The target is a peptidase S9 prolyl oligopeptidase catalytic domain-containing protein from a Planctomycetaceae bacterium: MPRICRLESQEAGFIEALVQEMQQKYRIDSRRVVLHSYSDGCRFSFHLAFKYRSLFRGVAASSEPLRLAPPENRPDLRLQFFLSCGDKDNLHRLVQRTRTRLAAMKFPVVLTTVPGEGHSYPPIPVLDAIARWIDMLDRI

We start from this 81-residue minibinder: MLIIINPESFEELSEENQEKILEFLKVSKEINEDFKASGSSKGFIVLVVIKNGKIAEYRIFGDLSEEEKEKIRKIIEELRK

Predicted complex (target, then binder):
Amino acid sequence: MPRICRLESQEAGFIEALVQEMQQKYRIDSRRVVLHSYSDGCRFSFHLAFKYRSLFRGVAASSEPLRLAPPENRPDLRLQFFLSCGDKDNLHRLVQRTRTRLAAMKFPVVLTTVPGEGHSYPPIPVLDAIARWIDMLDRI
Amino acid sequence: MLIIINPESFEELSEENQEKILEFLKVSKEINEDFKASGSSKGFIVLVVIKNGKIAEYRIFGDLSEEEKEKIRKIIEELRK
């Protein structure tokens, strides 16, 4: 049985198929899918979002930089990002560069830096900001 | 990792929808805190389908014991009430 959350192509294909099955079963429009992830899980989230551009509308990634070269932005398949990271996290500079890189490639992106926090799951105020951001994606 | 399918807001008040999304994001926070307390570094995925303002279906994946799956399941089921 394949291990979930690893970046193997078979596991990515399984997630794609499951998302499509759920969208069909519940008659949900394409691209009404959002990914939220923390730390190492962000690598899989970025992978899924860039590989399956027709499925995912947004990625909320906390405390992990984008380590892949993003593909060219597609204005007809908008993919939006909410990034967060503590300012005491050793990865903070790399997350800032991720925001800059995504913005330069015209991906809609915001970054919330959490003062005084190290490498930890985002606190409630950041989760609230993510919730508002997800709700806004549904309207645009 | 959390996969949210159909975060609806078209037919519901924005503040109510934000509260539902926030409550569901807290599921991920609670699960991560439980795993940290037990010393676990396991990866998992929770997939959630939202329809008509409710959790219509969910799936839990990962190298998880039945006890760990049950913890996650109980948290999600509280949100479905």

Let's walk through the site. The binder's first strand pairs with a target strand, from Arg32 to His36. On one side, the binder's first helix lies along target Leu127, Ala131 and Asp135. On the other, its remaining strands cover target Leu18, Met22 and Tyr26.

Every structure and effect on binding here comes from computation, not experiment. Each mutant is made from, and compared with, the best binder so far, which we'll call the incumbent.

## Mutant 1

We begin with Asn6Ser/Gln18Arg. Asn6 touches target Ile28 and hydrogen-bonds to Arg32, while Gln18 rests against target Arg132 and Asp135.

The pair comes out ahead in the prediction and becomes the incumbent. Arg18 reaches target Ala131 and Arg132, and Ser6 makes little contact. The binder's strand apparently slips by one residue, putting Ile4 in the hydrophobic pocket that Ile5 occupied. Neither substitution can take sole credit.

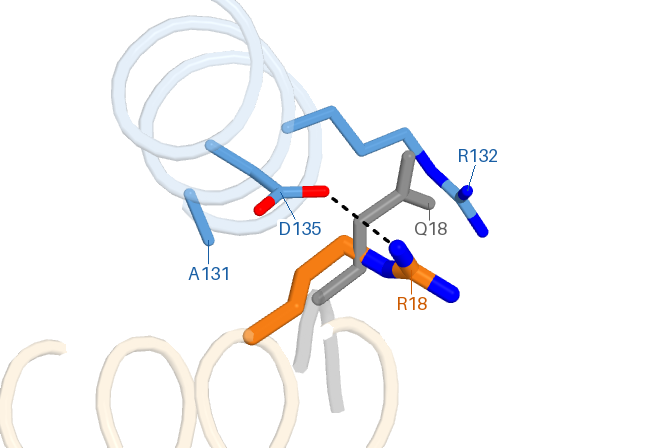
Gln18Arg beside target Ala131, Arg132 and Asp135, with the old side chain gray, the new one orange and target residues blue. Only one of the repeated predictions is pictured each time, with dashes for its possible hydrogen bonds; the description keeps to bonds found in a majority of the models.

## Mutant 2

Next comes Ile4Trp/Val49Trp. Ile4 fills that pocket, formed by target Val19, Met22, Ile28 and Val33, and Val49 touches target Met22 and Tyr26.

The predicted loss is large. The binder cannot be placed reliably, so we can only suspect that two tryptophans overcrowd this patch.

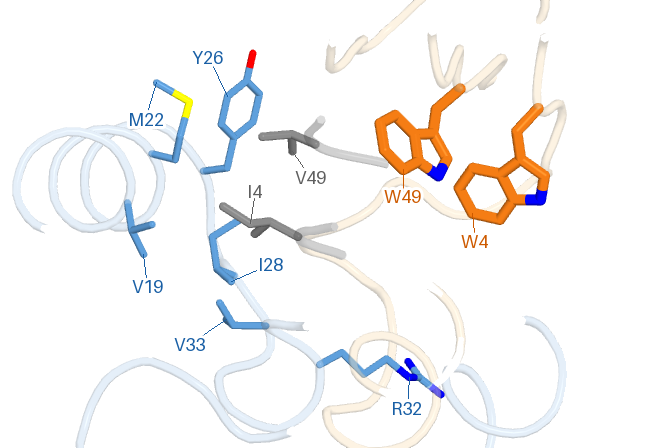
Ile4Trp/Val49Trp laid onto the incumbent's pose, near target Met22, Tyr26 and Ile28.

## Mutant 3

Ile4Glu/Leu22His changes the same pocket residue, plus a leucine lying against target Leu127 and Asp128.

The modelled interaction gets weaker. His22 hydrogen-bonds to target Asp128, but Glu4 only grazes the pocket, probably because burying a charge is costly.

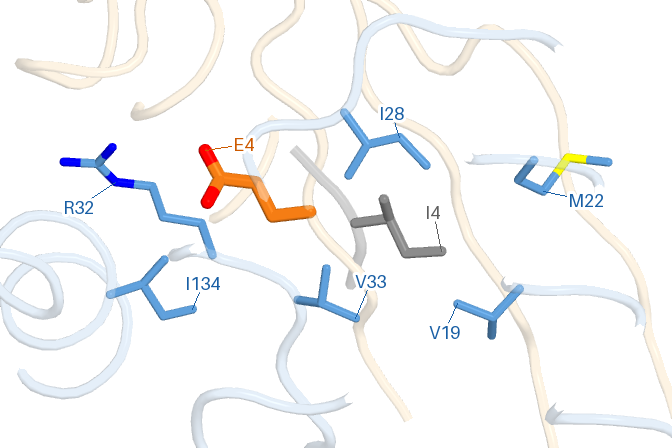
Ile4Glu near target Val19, Met22, Ile28 and Val33.

## Mutant 4

Now take Ile5Leu/Glu8Ala. Ile5 pairs through its backbone with target Arg32, and Glu8 just brushes target Arg27.

This is predicted to improve binding, and we keep both substitutions. Leu5 takes over the pocket, touching target Met22, Gln23, Ile28 and Val33, while binder Ser6 pairs with target Arg32. Ala8 stays peripheral. The strand appears to be back in its original alignment, which may explain the gain.

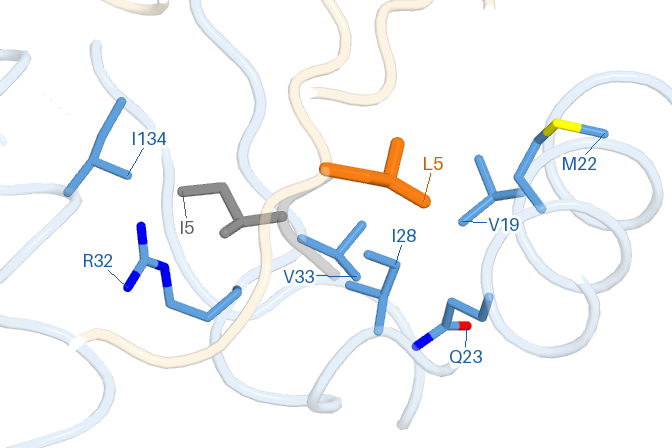
Ile5Leu among target Met22, Gln23, Ile28 and Val33.

## Mutant 5

Ile45Met/Leu47Trp takes us to the second strand, where Ile45 touches target Phe44 and Leu47 covers target Leu18, Val19 and Met22.

It comes out behind in the prediction. Trp47 still reaches target Leu18 and Val19, but Met45 makes scant contact, the binder shifts, and its Met1 loses packing. The added bulk may pry the sheet away.

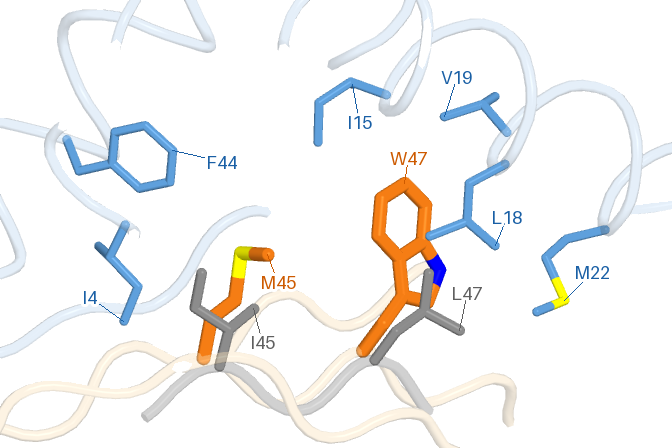
Ile45Met/Leu47Trp near target Leu18, Val19, Met22 and Phe44.

## Mutant 6

In Leu2Asn/Arg18Gln, the old leucine pairs with target His36, and the arginine forms a salt bridge with target Asp135.

The prediction hardly moves, so the incumbent stays. Asn2 keeps the backbone pairing and adds a hydrogen bond to target His36, while Gln18 touches target Arg132 and Asp135. The salt bridge seems dispensable, unless Asn2 compensates.

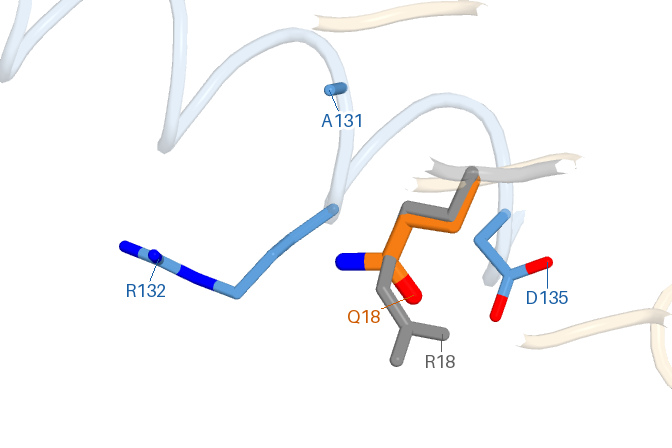
Arg18Gln beside target Ala131, Arg132 and Asp135.

## Mutant 7

Consider Asn32Gln/Glu57Asp. Asn32 rests on target Tyr38 and Tyr121. Glu57 touches target Met22, salt-bridges Lys25 and hydrogen-bonds to Tyr26.

The pair is predicted to be tolerated, without displacing the incumbent. Gln32 keeps both tyrosines, and Asp57 loses target Met22 but retains its polar bonds. Chemistry may matter more than length here.

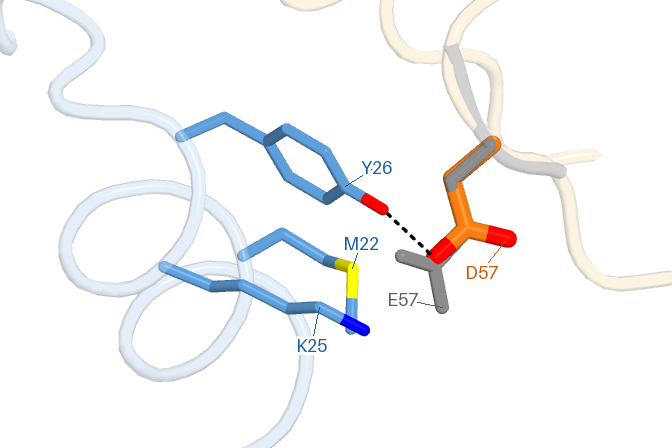
Glu57Asp near target Met22, Lys25 and Tyr26.

## Mutant 8

Ser9Arg/Leu25Trp replaces a serine hydrogen-bonded to target Asp138 and Arg139, and a leucine nestled among target His36, Leu127, Ile130 and Ala131.

The modelled interaction gets much weaker. Arg9 salt-bridges target Asp138 but approaches the like charges of Arg32 and Arg139. Trp25 loses target His36 and gains a hydrogen bond with Tyr121. Repulsion and crowding could both contribute.

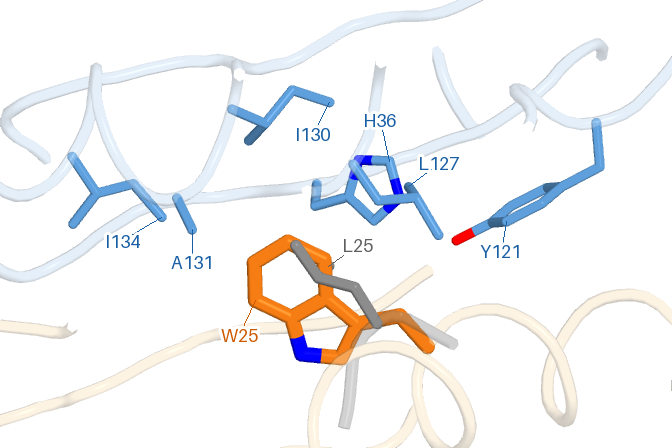
Leu25Trp among target His36, Tyr121, Leu127 and Ile130.

## Mutant 9

Leu25Trp/Lys29Ile repeats that tryptophan and replaces a lysine lying on target Tyr121 and Leu127.

We get a predicted loss. Trp25 now touches target Ile130, Ala131 and Ile134, Ile29 meets target Tyr38 and Tyr121, and binder Arg18 loses its packing. Both Trp25 mutants suggest limited room, though neither isolates it.

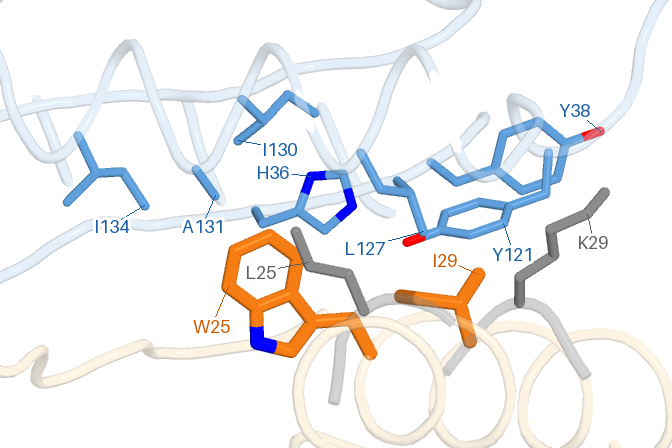
Leu25Trp/Lys29Ile near target Tyr38, Tyr121, Leu127 and Ile130.

## Mutant 10

With Ser9Tyr/Arg18Lys, we revisit the serine bonded to target Asp138 and Arg139, and the arginine paired with target Asp135.

This is predicted to impair binding. Tyr9 only skims the surface, and Lys18 packs without the salt bridge. Since Gln18 was tolerated earlier, the serine's lost hydrogen bonds are the likelier cause.

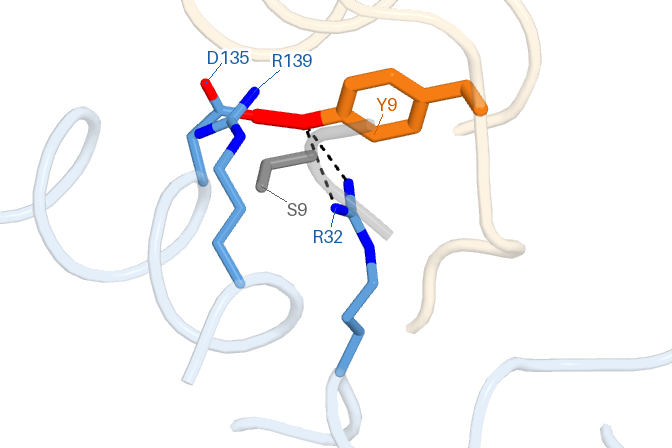
Ser9Tyr near target Arg32, Asp135 and Arg139, with the old binder laid onto the new pose.

## Mutant 11

Phe24Met/Phe44Tyr changes binder residues in the first helix and second strand. Neither consistently touches the target.

The pair is predicted to be advantageous and becomes the incumbent. The new side chains also lack steady target contacts, although binder Ile3 now meets target Leu35. The contacts don't really explain the gain; the binder's internal packing may have adjusted.

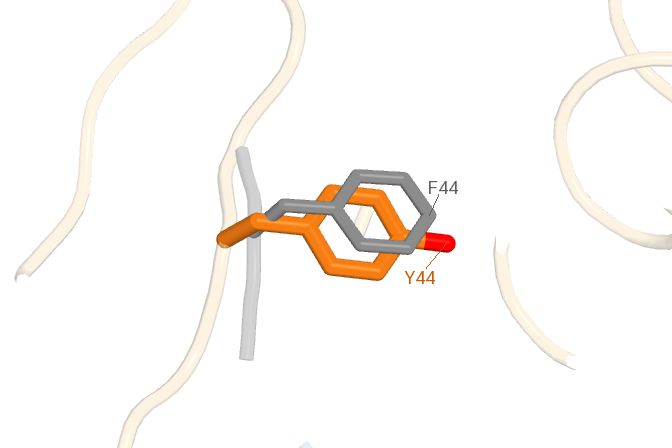
Binder Phe44Tyr, with no target residue close enough to draw.

## Mutant 12

Arg18Lys/Glu57Leu alters the residues that salt-bridge target Asp135 and Lys25, respectively.

The mutant falls behind in the prediction. Both bridges disappear, and Leu57 stays against target Met22 and Tyr26 without the hydrogen bond. Given that Asp57 was tolerated, this position probably benefits from a carboxylate.

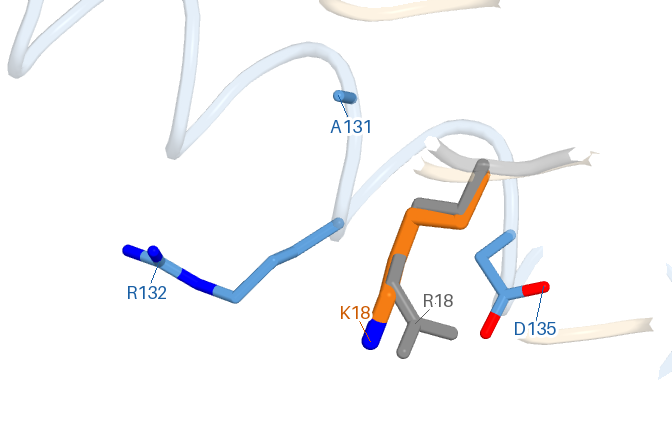
Arg18Lys beside target Ala131, Arg132 and Asp135.

## Mutant 13

Leu5Ile/Ala8Glu reverses mutant 4. Leu5 sits in the pocket, and Ala8 lightly contacts target Arg32 and Asp138.

Predicted binding is about the same, and the incumbent stands. Ile5 fills the pocket, while Glu8 approaches the like charge of target Asp138. In this background, either branched side chain apparently holds the strand in place.

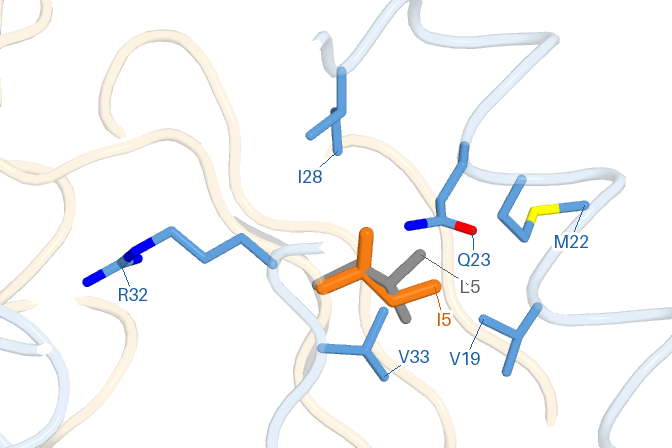
Leu5Ile among target Val19, Met22, Ile28 and Val33.

## Mutant 14

Now for Met1Tyr/Arg18Phe. Met1 tucks among target Leu35, Ser37, Phe44, Ser45 and Leu48, and Arg18 bridges to target Asp135.

This is predicted to be severely damaging. Tyr1 leaves the methionine's niche, Phe18 keeps only target Ala131 and Arg132, and binder Ser9 loses its bonds to target Asp138. A rigid ring may not fit where flexible methionine does.

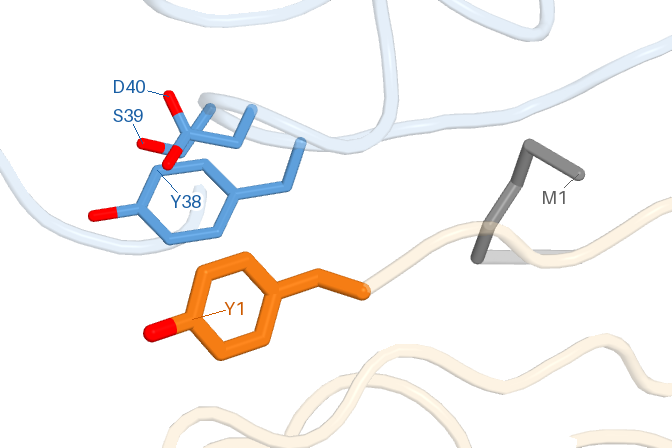
Met1Tyr near target Tyr38, Ser39 and Asp40, with the old binder laid onto the new pose.

## Mutant 15

Ile4Asp/Ser6Arg changes residues whose backbones pair with target Val34 and Arg32.

The result is a large predicted loss. Asp4 gives up its pairing, and although Arg6 still hydrogen-bonds to target Arg32, the binder shifts and its Met1 loses packing. Aspartate is a poor strand former, which may contribute.

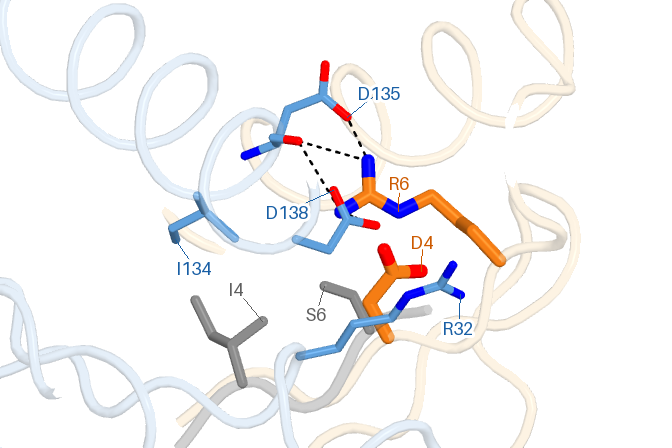
Ile4Asp/Ser6Arg near target Arg32, Ile134 and Asp138, with the old binder laid onto the new pose.

## Mutant 16

In Leu5His/Ser28Leu, we replace the pocket leucine and a serine hydrogen-bonded to target Tyr121.

The modelled interaction weakens. His5 moves to target Arg32 and Ile134, Leu28 makes little contact, and binder Met1 loses packing. The polar ring seems ill suited to the pocket.

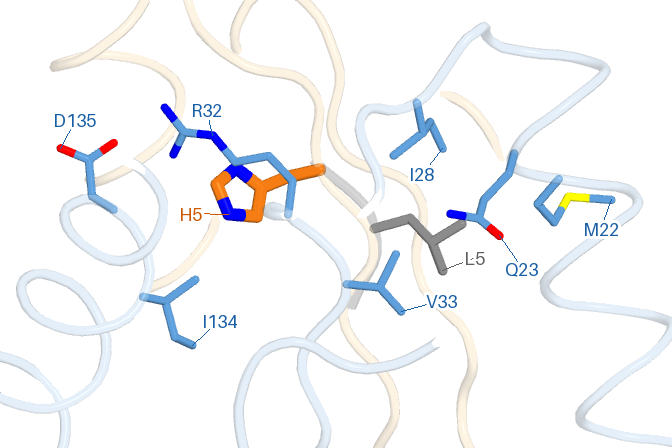
Leu5His near target Met22, Ile28, Arg32 and Ile134.

## Mutant 17

Leu5Lys/Arg59His changes the pocket leucine again, along with an arginine resting on target Leu18.

It comes out behind in the prediction. His59 keeps that contact, and Lys5 stays in the pocket, hydrogen-bonding to the backbone of target Val19. That bond probably doesn't repay burying a charge, and binder Met1 again loses contacts.

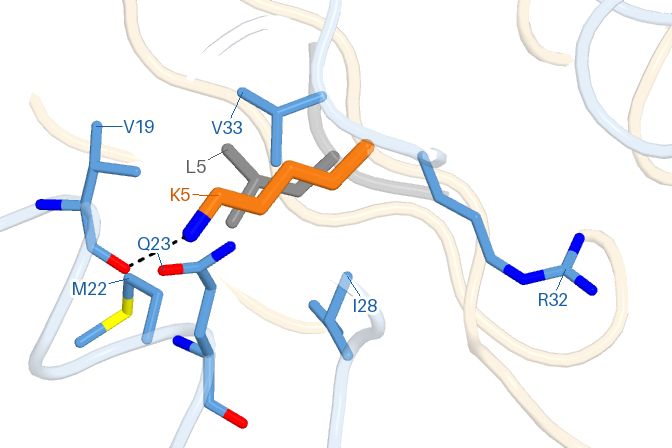
Leu5Lys among target Val19, Met22, Ile28 and Val33.

## Mutant 18

Ile3Val/Ser28Leu shortens a side chain touching target Leu35 and replaces the serine bonded to target Tyr121.

This pair is predicted to impair binding. Both keep their partners, but Leu28 packs without the hydrogen bond, and binder Asn32 loses target Tyr38. A smaller residue at 3 or a bulkier one at 28 could be responsible.

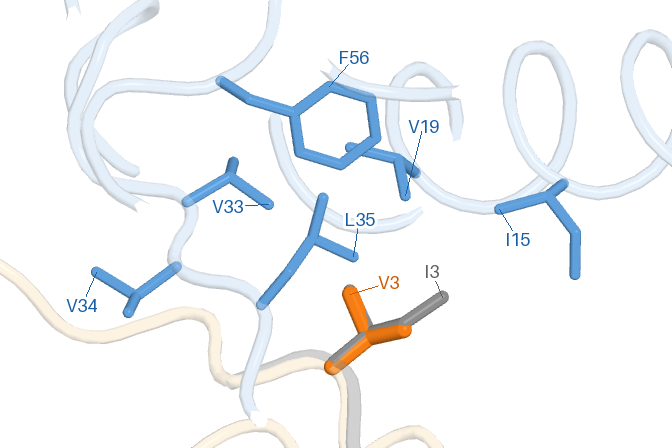
Ile3Val near target Val33, Leu35 and Phe56.

## Mutant 19

Ser28Gly/Phe61Met removes that serine's side chain and replaces a ring lying on target Phe14 and Leu18.

The prediction is essentially level, so we keep the incumbent. Met61 covers the same residues, while Gly28 scarcely reaches target Tyr121. The serine's hydrogen bond therefore looks nonessential.

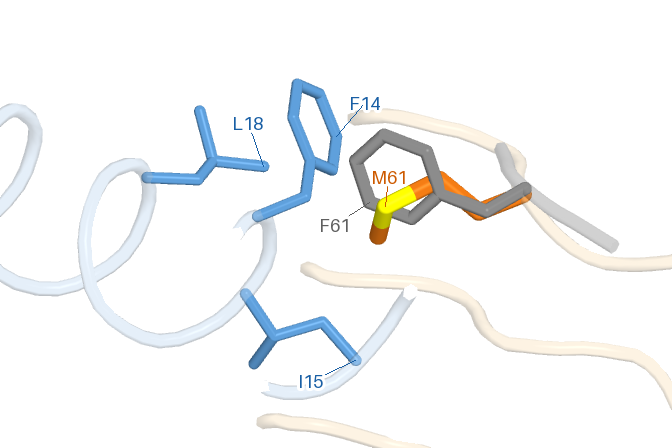
Phe61Met beside target Phe14, Ile15 and Leu18.

## What this target wants

The best design is mutant 11, which carries Ile5Leu/Asn6Ser/Glu8Ala/Gln18Arg/Phe24Met/Phe44Tyr. Its interface is confidently modelled, and it comes out far ahead of the start in the prediction: MLIILSPASFEELSEENREKILEMLKVSKEINEDFKASGSSKGYIVLVVIKNGKIAEYRIFGDLSEEEKEKIRKIIEELRK

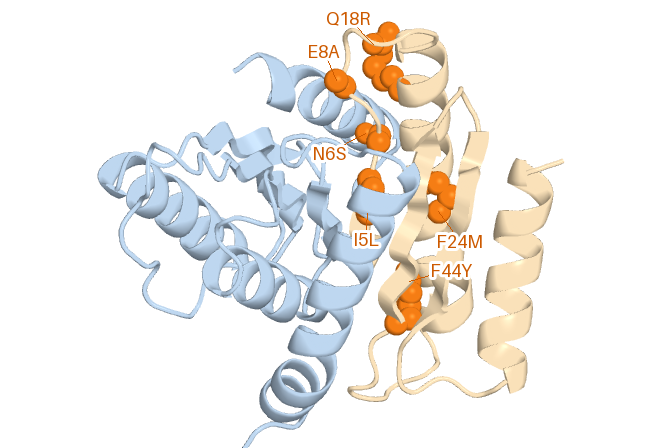
The final complex, with the target pale blue, the binder pale orange and side chains that differ from the start as orange spheres.

Because substitutions came in pairs, our lessons about single positions are inferences. Above all, the predictions favor a first strand whose positions 2, 4 and 6 pair with the backbone of target His36, Val34 and Arg32. Hydrophobic side chains anchor it: methionine at 1, isoleucine at 3, and leucine or isoleucine at 5.

On one flank, they favor a small hydrogen-bonding residue at binder position 9, facing target Asp138 and Arg139, and leucine at 25, against target Leu127 and Ile130. On the other, they favor modest aliphatic side chains at 45, 47 and 49, and an acid at 57 for target Lys25 and Tyr26. Binder positions 32 and 61 accept conservative changes, and 18 appears to accept glutamine as well as arginine.

The predictions argue against acids at binder position 4, histidine or lysine at 5, tyrosine at 1, bulk at 9 or 28, and tryptophan at 4, 25, 47 or 49. The favored binder keeps its strand aligned and fills the neighboring hydrophobic patches without crowding them.